# A nanobody against ferrous iron transport protein A

The nanobody covers a patch of *Anaerococcus* ferrous iron transport protein A made of hydrophobic strands, their connecting loops and one face of a neighbouring helix.

Target sequence: MNLNQLEPGESARILGFSDDFSMKRRLQDLGFVRGIDIKCLFKSPMKDPKAYLIMKTIIAIRNKDARGVLIKKEDKL

Starting nanobody: QVQLVESGGGLVQTGDSLRLSCAASGRTSGIEVVGWFRQAPGKERELVAAIFWSGPSAYYADFAKGRFTISRDNAKNMLYLRMSSLKPEDTAVYYCAARLPYDSSYPPGDLAYWGQGTQVTVSS

Structure prediction before any mutation:
């Protein structure tokens, strides 16, 4: 599953990136690496982008770019 | 780039209210999401509340729900945090943060901006 499928309030662990994802290196430099936890916080009123909490900071990511981030959704409790 | 300056911190009593302000200046046109974080001594920095600059969607951490309100005044480039029903556990340095969206069209560089912090101390 990909990061764009993560809904507000849900958490996931980063698995990697889809093949040929052009922003891979840039996101890795920001801490988007395998095994790091990420949480979807809320959506823009236009539903694009969404805001995420990762590495104790907040980042907005456009839906098109979030599709290139592969995740494993975490169950709460 | 973008400069953020917090104000409004201070010493208050349990149950009091306080409003924090954050003035944004510089190249603010690209800011997408802004928020408040806090860090108590010996603890990790934690998200308090966040809002899209375009509004009105907001997020609150569980400890802030029902007590804190984030708001912005885009005409003045101001971000606010109104805190009510303050508790000693709310004692921390409060930081304003802003982030440009991550977009393949932007060159690599600093995408996150932090203020210097303002101290809030809540006595019992």
């Amino acid at each position: 599953m990909n990061l764009n499928q993560l809904e507000p309030g849900e958490s996931a662990r980063i698995l990697g990136f889809s093949d040929d994802f052009s922003m891979k290196r840039r996101l890795q430099d920001l801490g988007f690496v395998r095994g790091i936890d990420i949480k979807c916080l809320f959506k823009s009123p236009m539903k694009d982008p969404k805001a995420y909490l990762i590495m104790k900071t907040i980042i907005a990511i456009r839906n098109k770019d979030a599709r290139g981030v592969l995740i494993k959704k975490e169950d709460k409790l | 780039q973008v400069q953020l300056v917090e104000s409004g911190g201070g010493l208050v009593q349990t149950g009091d209210s306080l409003r924090l302000s954050c003035a944004a200046s510089g190249r603010t046109s690209g800011i997408e999401v802004v928020g408040w974080f806090r860090q108590a001594p010996g603890k990790e920095r934690e998200l308090v509340a966040a809002i899209f600059w375009s509004g009105p969607s907001a997020y609150y951490a569980d400890f802030a729900k029902g007590r804190f309100t984030i708001s912005r005044d885009n005409a003045k480039n101001m971000l606010y945090l109104r805190m009510s029903s303050l508790k000693p556990e709310d004692t921390a340095v409060y930081y304003c943060a802003a982030r440009l969206p991550y977009d393949s069209s932007y060159p690599p560089g600093d995408l996150a901006y932090w203020g210097q912090g303002t101290q809030v101390t809540v006595s019992s």

Numbering runs sequentially along each chain, and all changes are in the binder. Structures and outcomes are computed, not measured: each effect comes from comparing predicted interfaces. Each mutant is built on and compared with the best so far, the working design.

## CDR1 and the end of CDR3

Hypothetically, would E to Y at position 32 make binding worse or better? Neither, by prediction. This CDR1 glutamate rests against target P49 and A60. The mutant cannot be placed reliably, so the ring's contacts are unknown, and it is set aside.

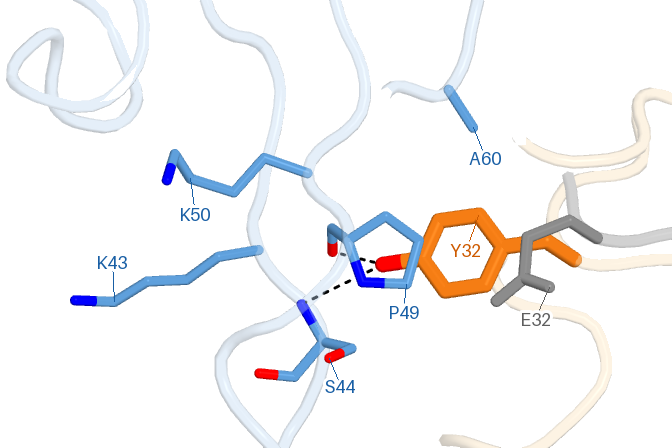
E to Y at position 32 near target P49 and A60, with the old side chain gray, the new one orange and target residues blue. Here and below, any dashes link polar atoms that lie close in one sampled model; a bond that most other predictions lack is treated as absent in the text.

Does L to N at position 111 impair binding? No, predicted binding improves, and this becomes the working design. The CDR3 leucine only grazes target L30, and asparagine has no stable partner. A polar group may suit this exposed spot, but the contacts do not explain the gain.

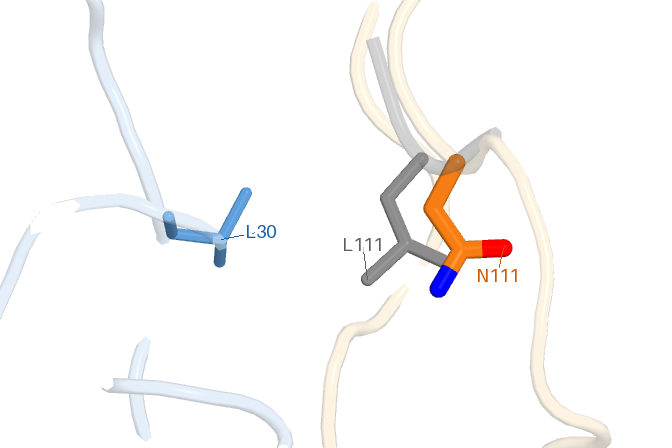
L to N at position 111, with target L30.

How does V to F at position 33 affect binding? Very unfavourably: predicted binding suffers badly. Valine sits against target I58, while the mutant has no dependable pose. The ring is probably too large for the space.

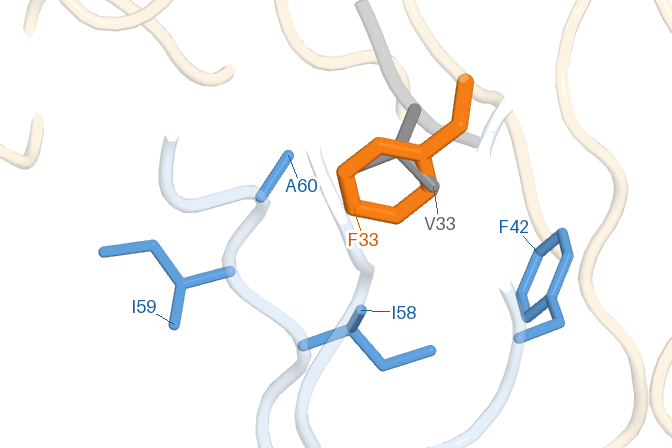
V to F at position 33, with target F42, I58, I59 and A60.

Would E to W at position 32 weaken or strengthen binding? Neither, in the model. In the working design, E32 touches target A60 and forms a salt bridge with R62. Tryptophan lies against both and P49, perhaps trading charge pairing for surface contact. Glutamate stays.

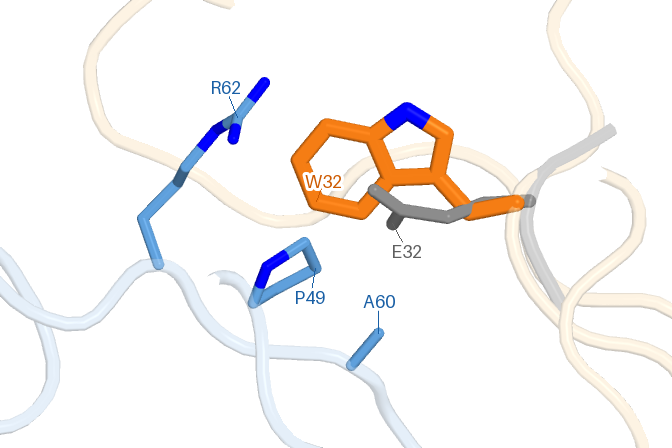
E to W at position 32, with target P49, A60 and R62.

## The strands and their flanks

Do A to D at position 58 and R to V at 99 impair binding? No, predicted binding is left intact. Either residue at CDR2 position 58 just brushes target F42. In CDR3, valine gives up arginine's hydrogen bonds to target T57 and the I58 backbone but nestles against I58 and I59, which may compensate. Neither change is kept.

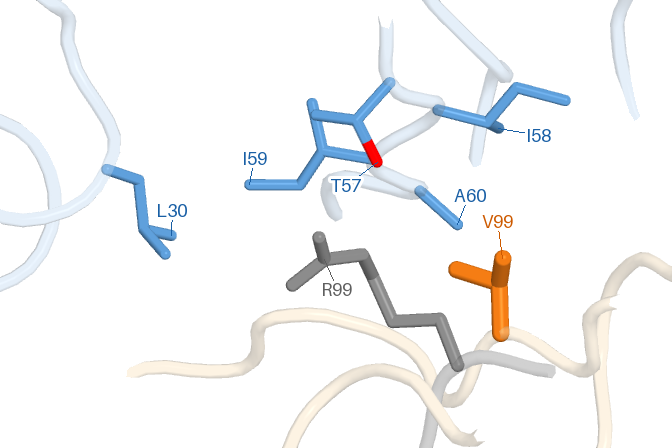
R to V at position 99, with target T57, I58 and I59.

What is the effect of Y to M at position 59 with P to L at 108? Unfavourable: modelled binding suffers. Y59 covers target L41 and F42, and P108 meets target R26. The mutant's placement is uncertain; losing either the flat ring or proline's rigidity could be responsible.

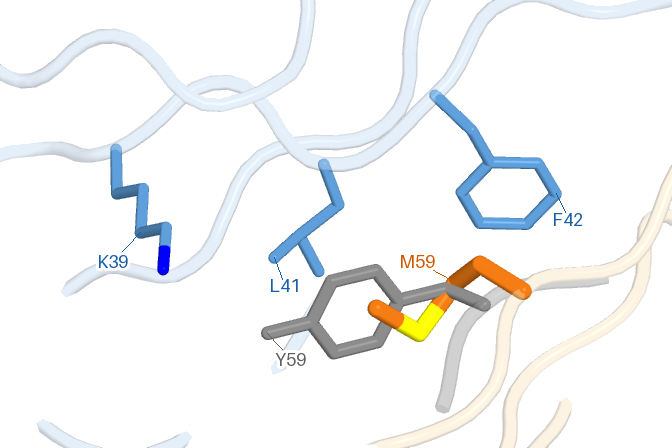
Y to M at position 59, with target K39, L41 and F42.

Would E to Y at position 32 plus D to S at 103 make binding worse or better? Worse, by prediction, with no trustworthy pose. Both acids form salt bridges with target R62, and D103 also hydrogen-bonds through its backbone to R26. Removing both charges may leave R62 without a partner.

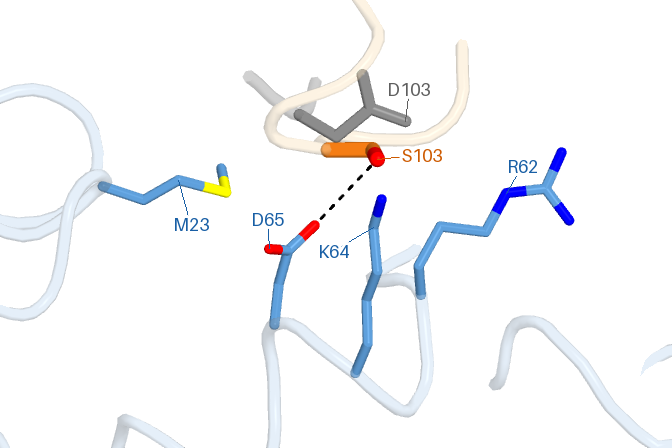
D to S at position 103, with target R62, K64 and D65.

Do E to S at position 32 and Y to W at 59 impair binding? No, computed binding holds, though neither change is adopted. Serine loses the bridge to target R62 and hardly reaches A60. Tryptophan covers target L41 and F42 as tyrosine does, suggesting that either aromatic ring serves.

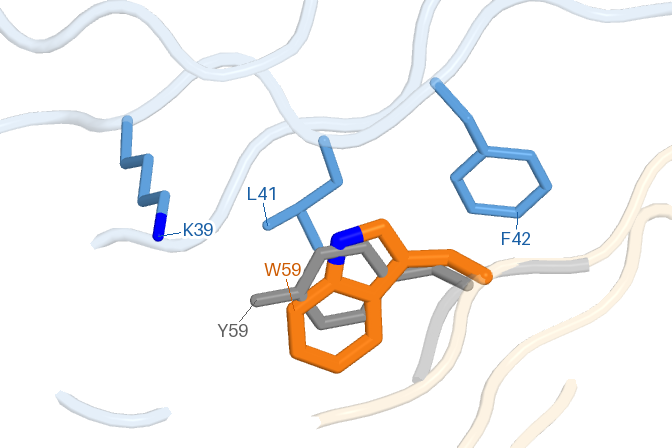
Y to W at position 59, with target K39, L41 and F42.

## CDR3 along the helix and strand edge

How would you characterise Y to Q at position 106 with P to W at 108? Unfavourable: predicted binding suffers. Y106 hydrogen-bonds through its backbone to target R26, and P108 leans on the same arginine. No reliable pose emerges. Both mutants that replace P108 fare worse, hinting that it shapes the loop, though neither isolates it.

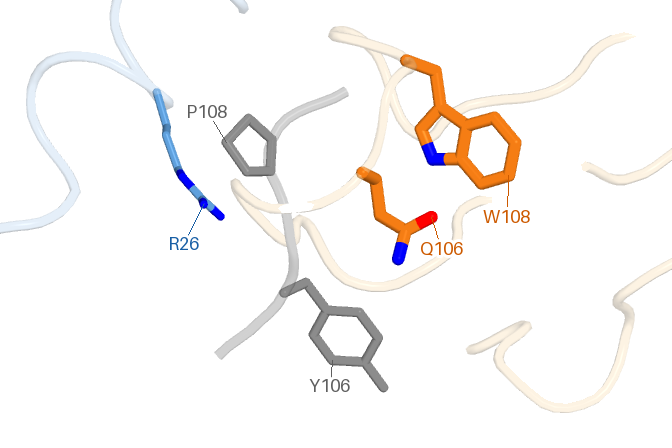
Y to Q at position 106 and P to W at 108, laid onto the earlier design's pose, with target R26.

Would E to D at position 32 and Y to H at 102 hurt or help binding? Neither, in the model, so the working design stands. The shorter acid loses its bridge to target R62. Tyrosine touches target M23, L27, L30 and I59, while histidine keeps only L30 and I59, so a large ring seems dispensable.

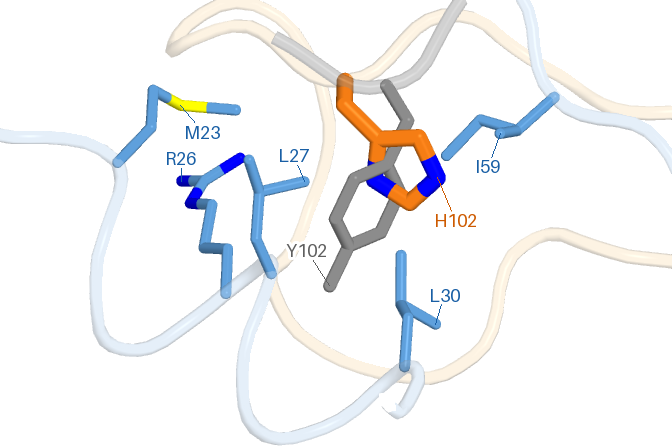
Y to H at position 102, with target M23, L27, L30 and I59.

Do S to F at position 57 and R to E at 99 impair binding? Yes, predicted binding is impaired, and the pose is uncertain. S57 fits against target F42 and hydrogen-bonds to the K43 backbone, which a phenylalanine side chain cannot do. Glutamate would put a negative charge beside target I58 and I59. Either change could be costly.

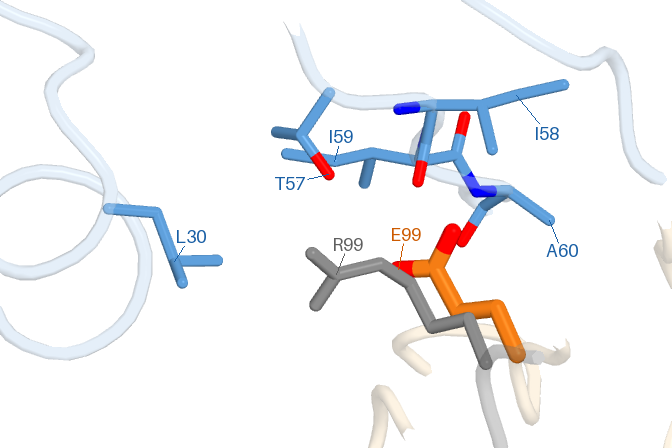
R to E at position 99, with target T57, I58 and I59.

What is the effect of R to S at position 99 with P to F at 101? Favourable: predicted binding improves, and both are carried forward. Serine keeps the hydrogen bond to the target I58 backbone, though not the contacts with T57 and I59. Phenylalanine lies against target R62, where proline had no lasting contact. Binder D103 gains a salt bridge to target K64, while E32 loses its bridge to R62. The credit cannot be divided between the changes.

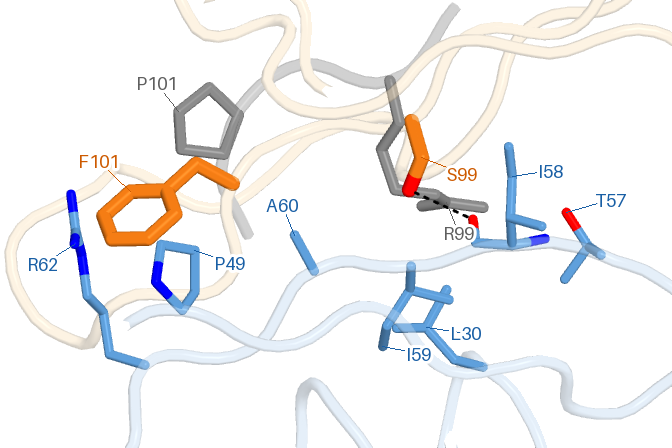
R to S at position 99 and P to F at 101, with target I58, I59 and R62.

Would Y to L at position 102 and D to G at 110 make binding worse or better? Better, by prediction, and both join the working design. Tyrosine here touches target L30 and I59, with a backbone hydrogen bond to A60. Leucine loses that bond but adds M23 and R26, and may fit this largely hydrophobic surface more closely. Neither residue at 110 holds a target contact, although glycine could help by freeing the loop.

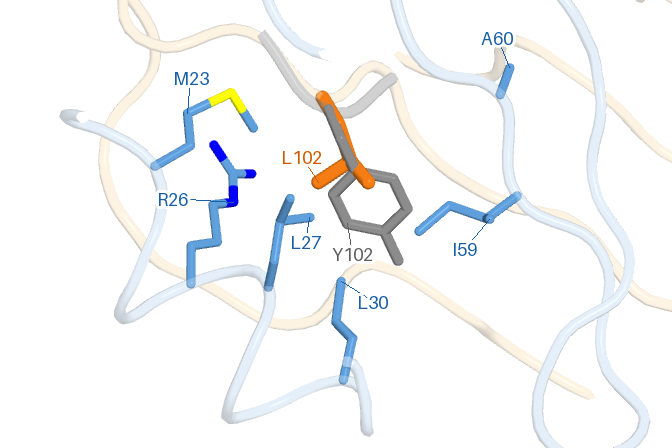
Y to L at position 102, with target M23, R26, L30 and I59.

Does Y to G at position 106 impair binding? No, modelled binding improves, and the change is kept. Both residues merely skim target R26, but the backbone of binder G109 now hydrogen-bonds to it. Glycine plausibly lets the loop settle around the arginine, even as F101 leaves target R62 and L102 leaves L30.

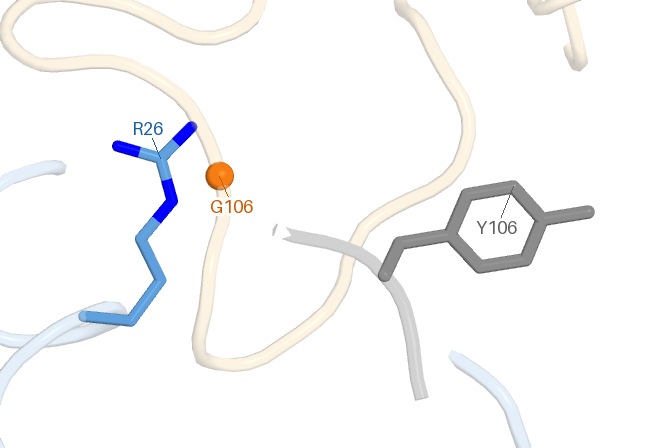
Y to G at position 106, with the old binder laid onto the new pose beside target R26.

## CDR2 and the CDR3 turn

How do Y to V at position 59 and P to Q at 107 affect binding? Very unfavourably: predicted binding falls sharply. Valine reaches target F42 but not L41, and binder V33 loses target I59 and A60. Glutamine retains proline's backbone hydrogen bond to target R26. The missing ring is a plausible cause, but a looser CDR3 could contribute.

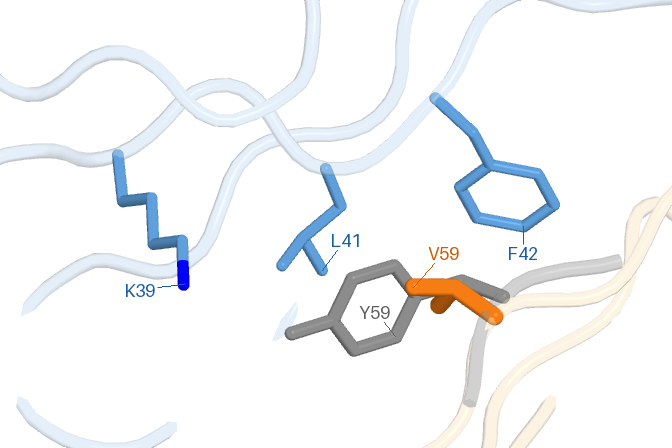
Y to V at position 59, with target K39, L41 and F42.

Would S to G at position 57 and G to P at 106 weaken or strengthen binding? The model expects weaker binding. Glycine loses serine's hydrogen bond to the target K43 backbone and its contacts with S44 and P45, and scarcely meets F42. Proline presses against target R26, but binder P107 loses its hydrogen bond there. Either loss may matter.

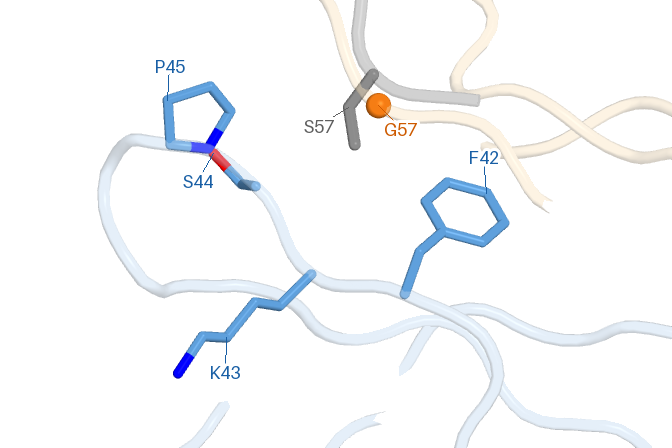
S to G at position 57, with target F42, K43, S44 and P45.

## The whole interface

The best design has a confidently modelled interface and is predicted to bind far better than the start. Its changes all lie in CDR3: R to S at 99, P to F at 101, Y to L at 102, Y to G at 106, D to G at 110 and L to N at 111.

Final nanobody: QVQLVESGGGLVQTGDSLRLSCAASGRTSGIEVVGWFRQAPGKERELVAAIFWSGPSAYYADFAKGRFTISRDNAKNMLYLRMSSLKPEDTAVYYCAASLFLDSSGPPGGNAYWGQGTQVTVSS

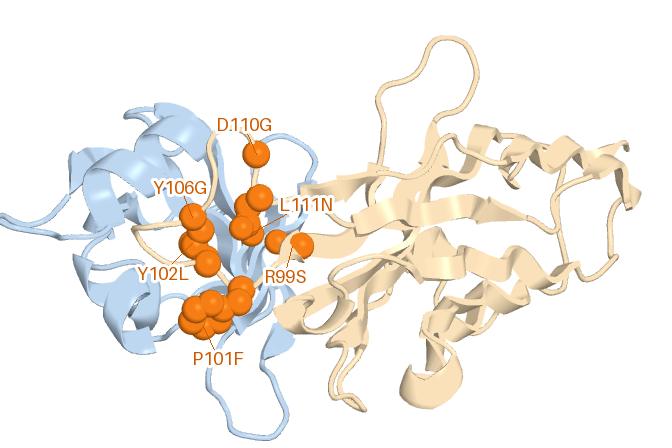
The final complex, with the target pale blue, the binder pale orange and the side chains that differ from the start as orange spheres.

On the target's strands, the predictions favor a compact hydrophobic residue at binder position 33 against I58, an aromatic ring at 59 over L41 and F42, and serine at 57 bonding to the K43 backbone. Binder F37, E44, L47 and F52 also carry contacts but are never varied, while position 32 tolerates varied side chains.

In CDR3, they favor serine at 99 with phenylalanine at 101, leucine at 102 with glycine at 110, and asparagine at 111. Glycine at 106 appears to help the loop offer backbone hydrogen bonds to target R26.

They argue against a bulky ring at 33. Less certainly, because the evidence comes from paired changes, they discourage replacing S57 or the prolines at 107 and 108, losing the ring at 59, and removing both acids beside target R62.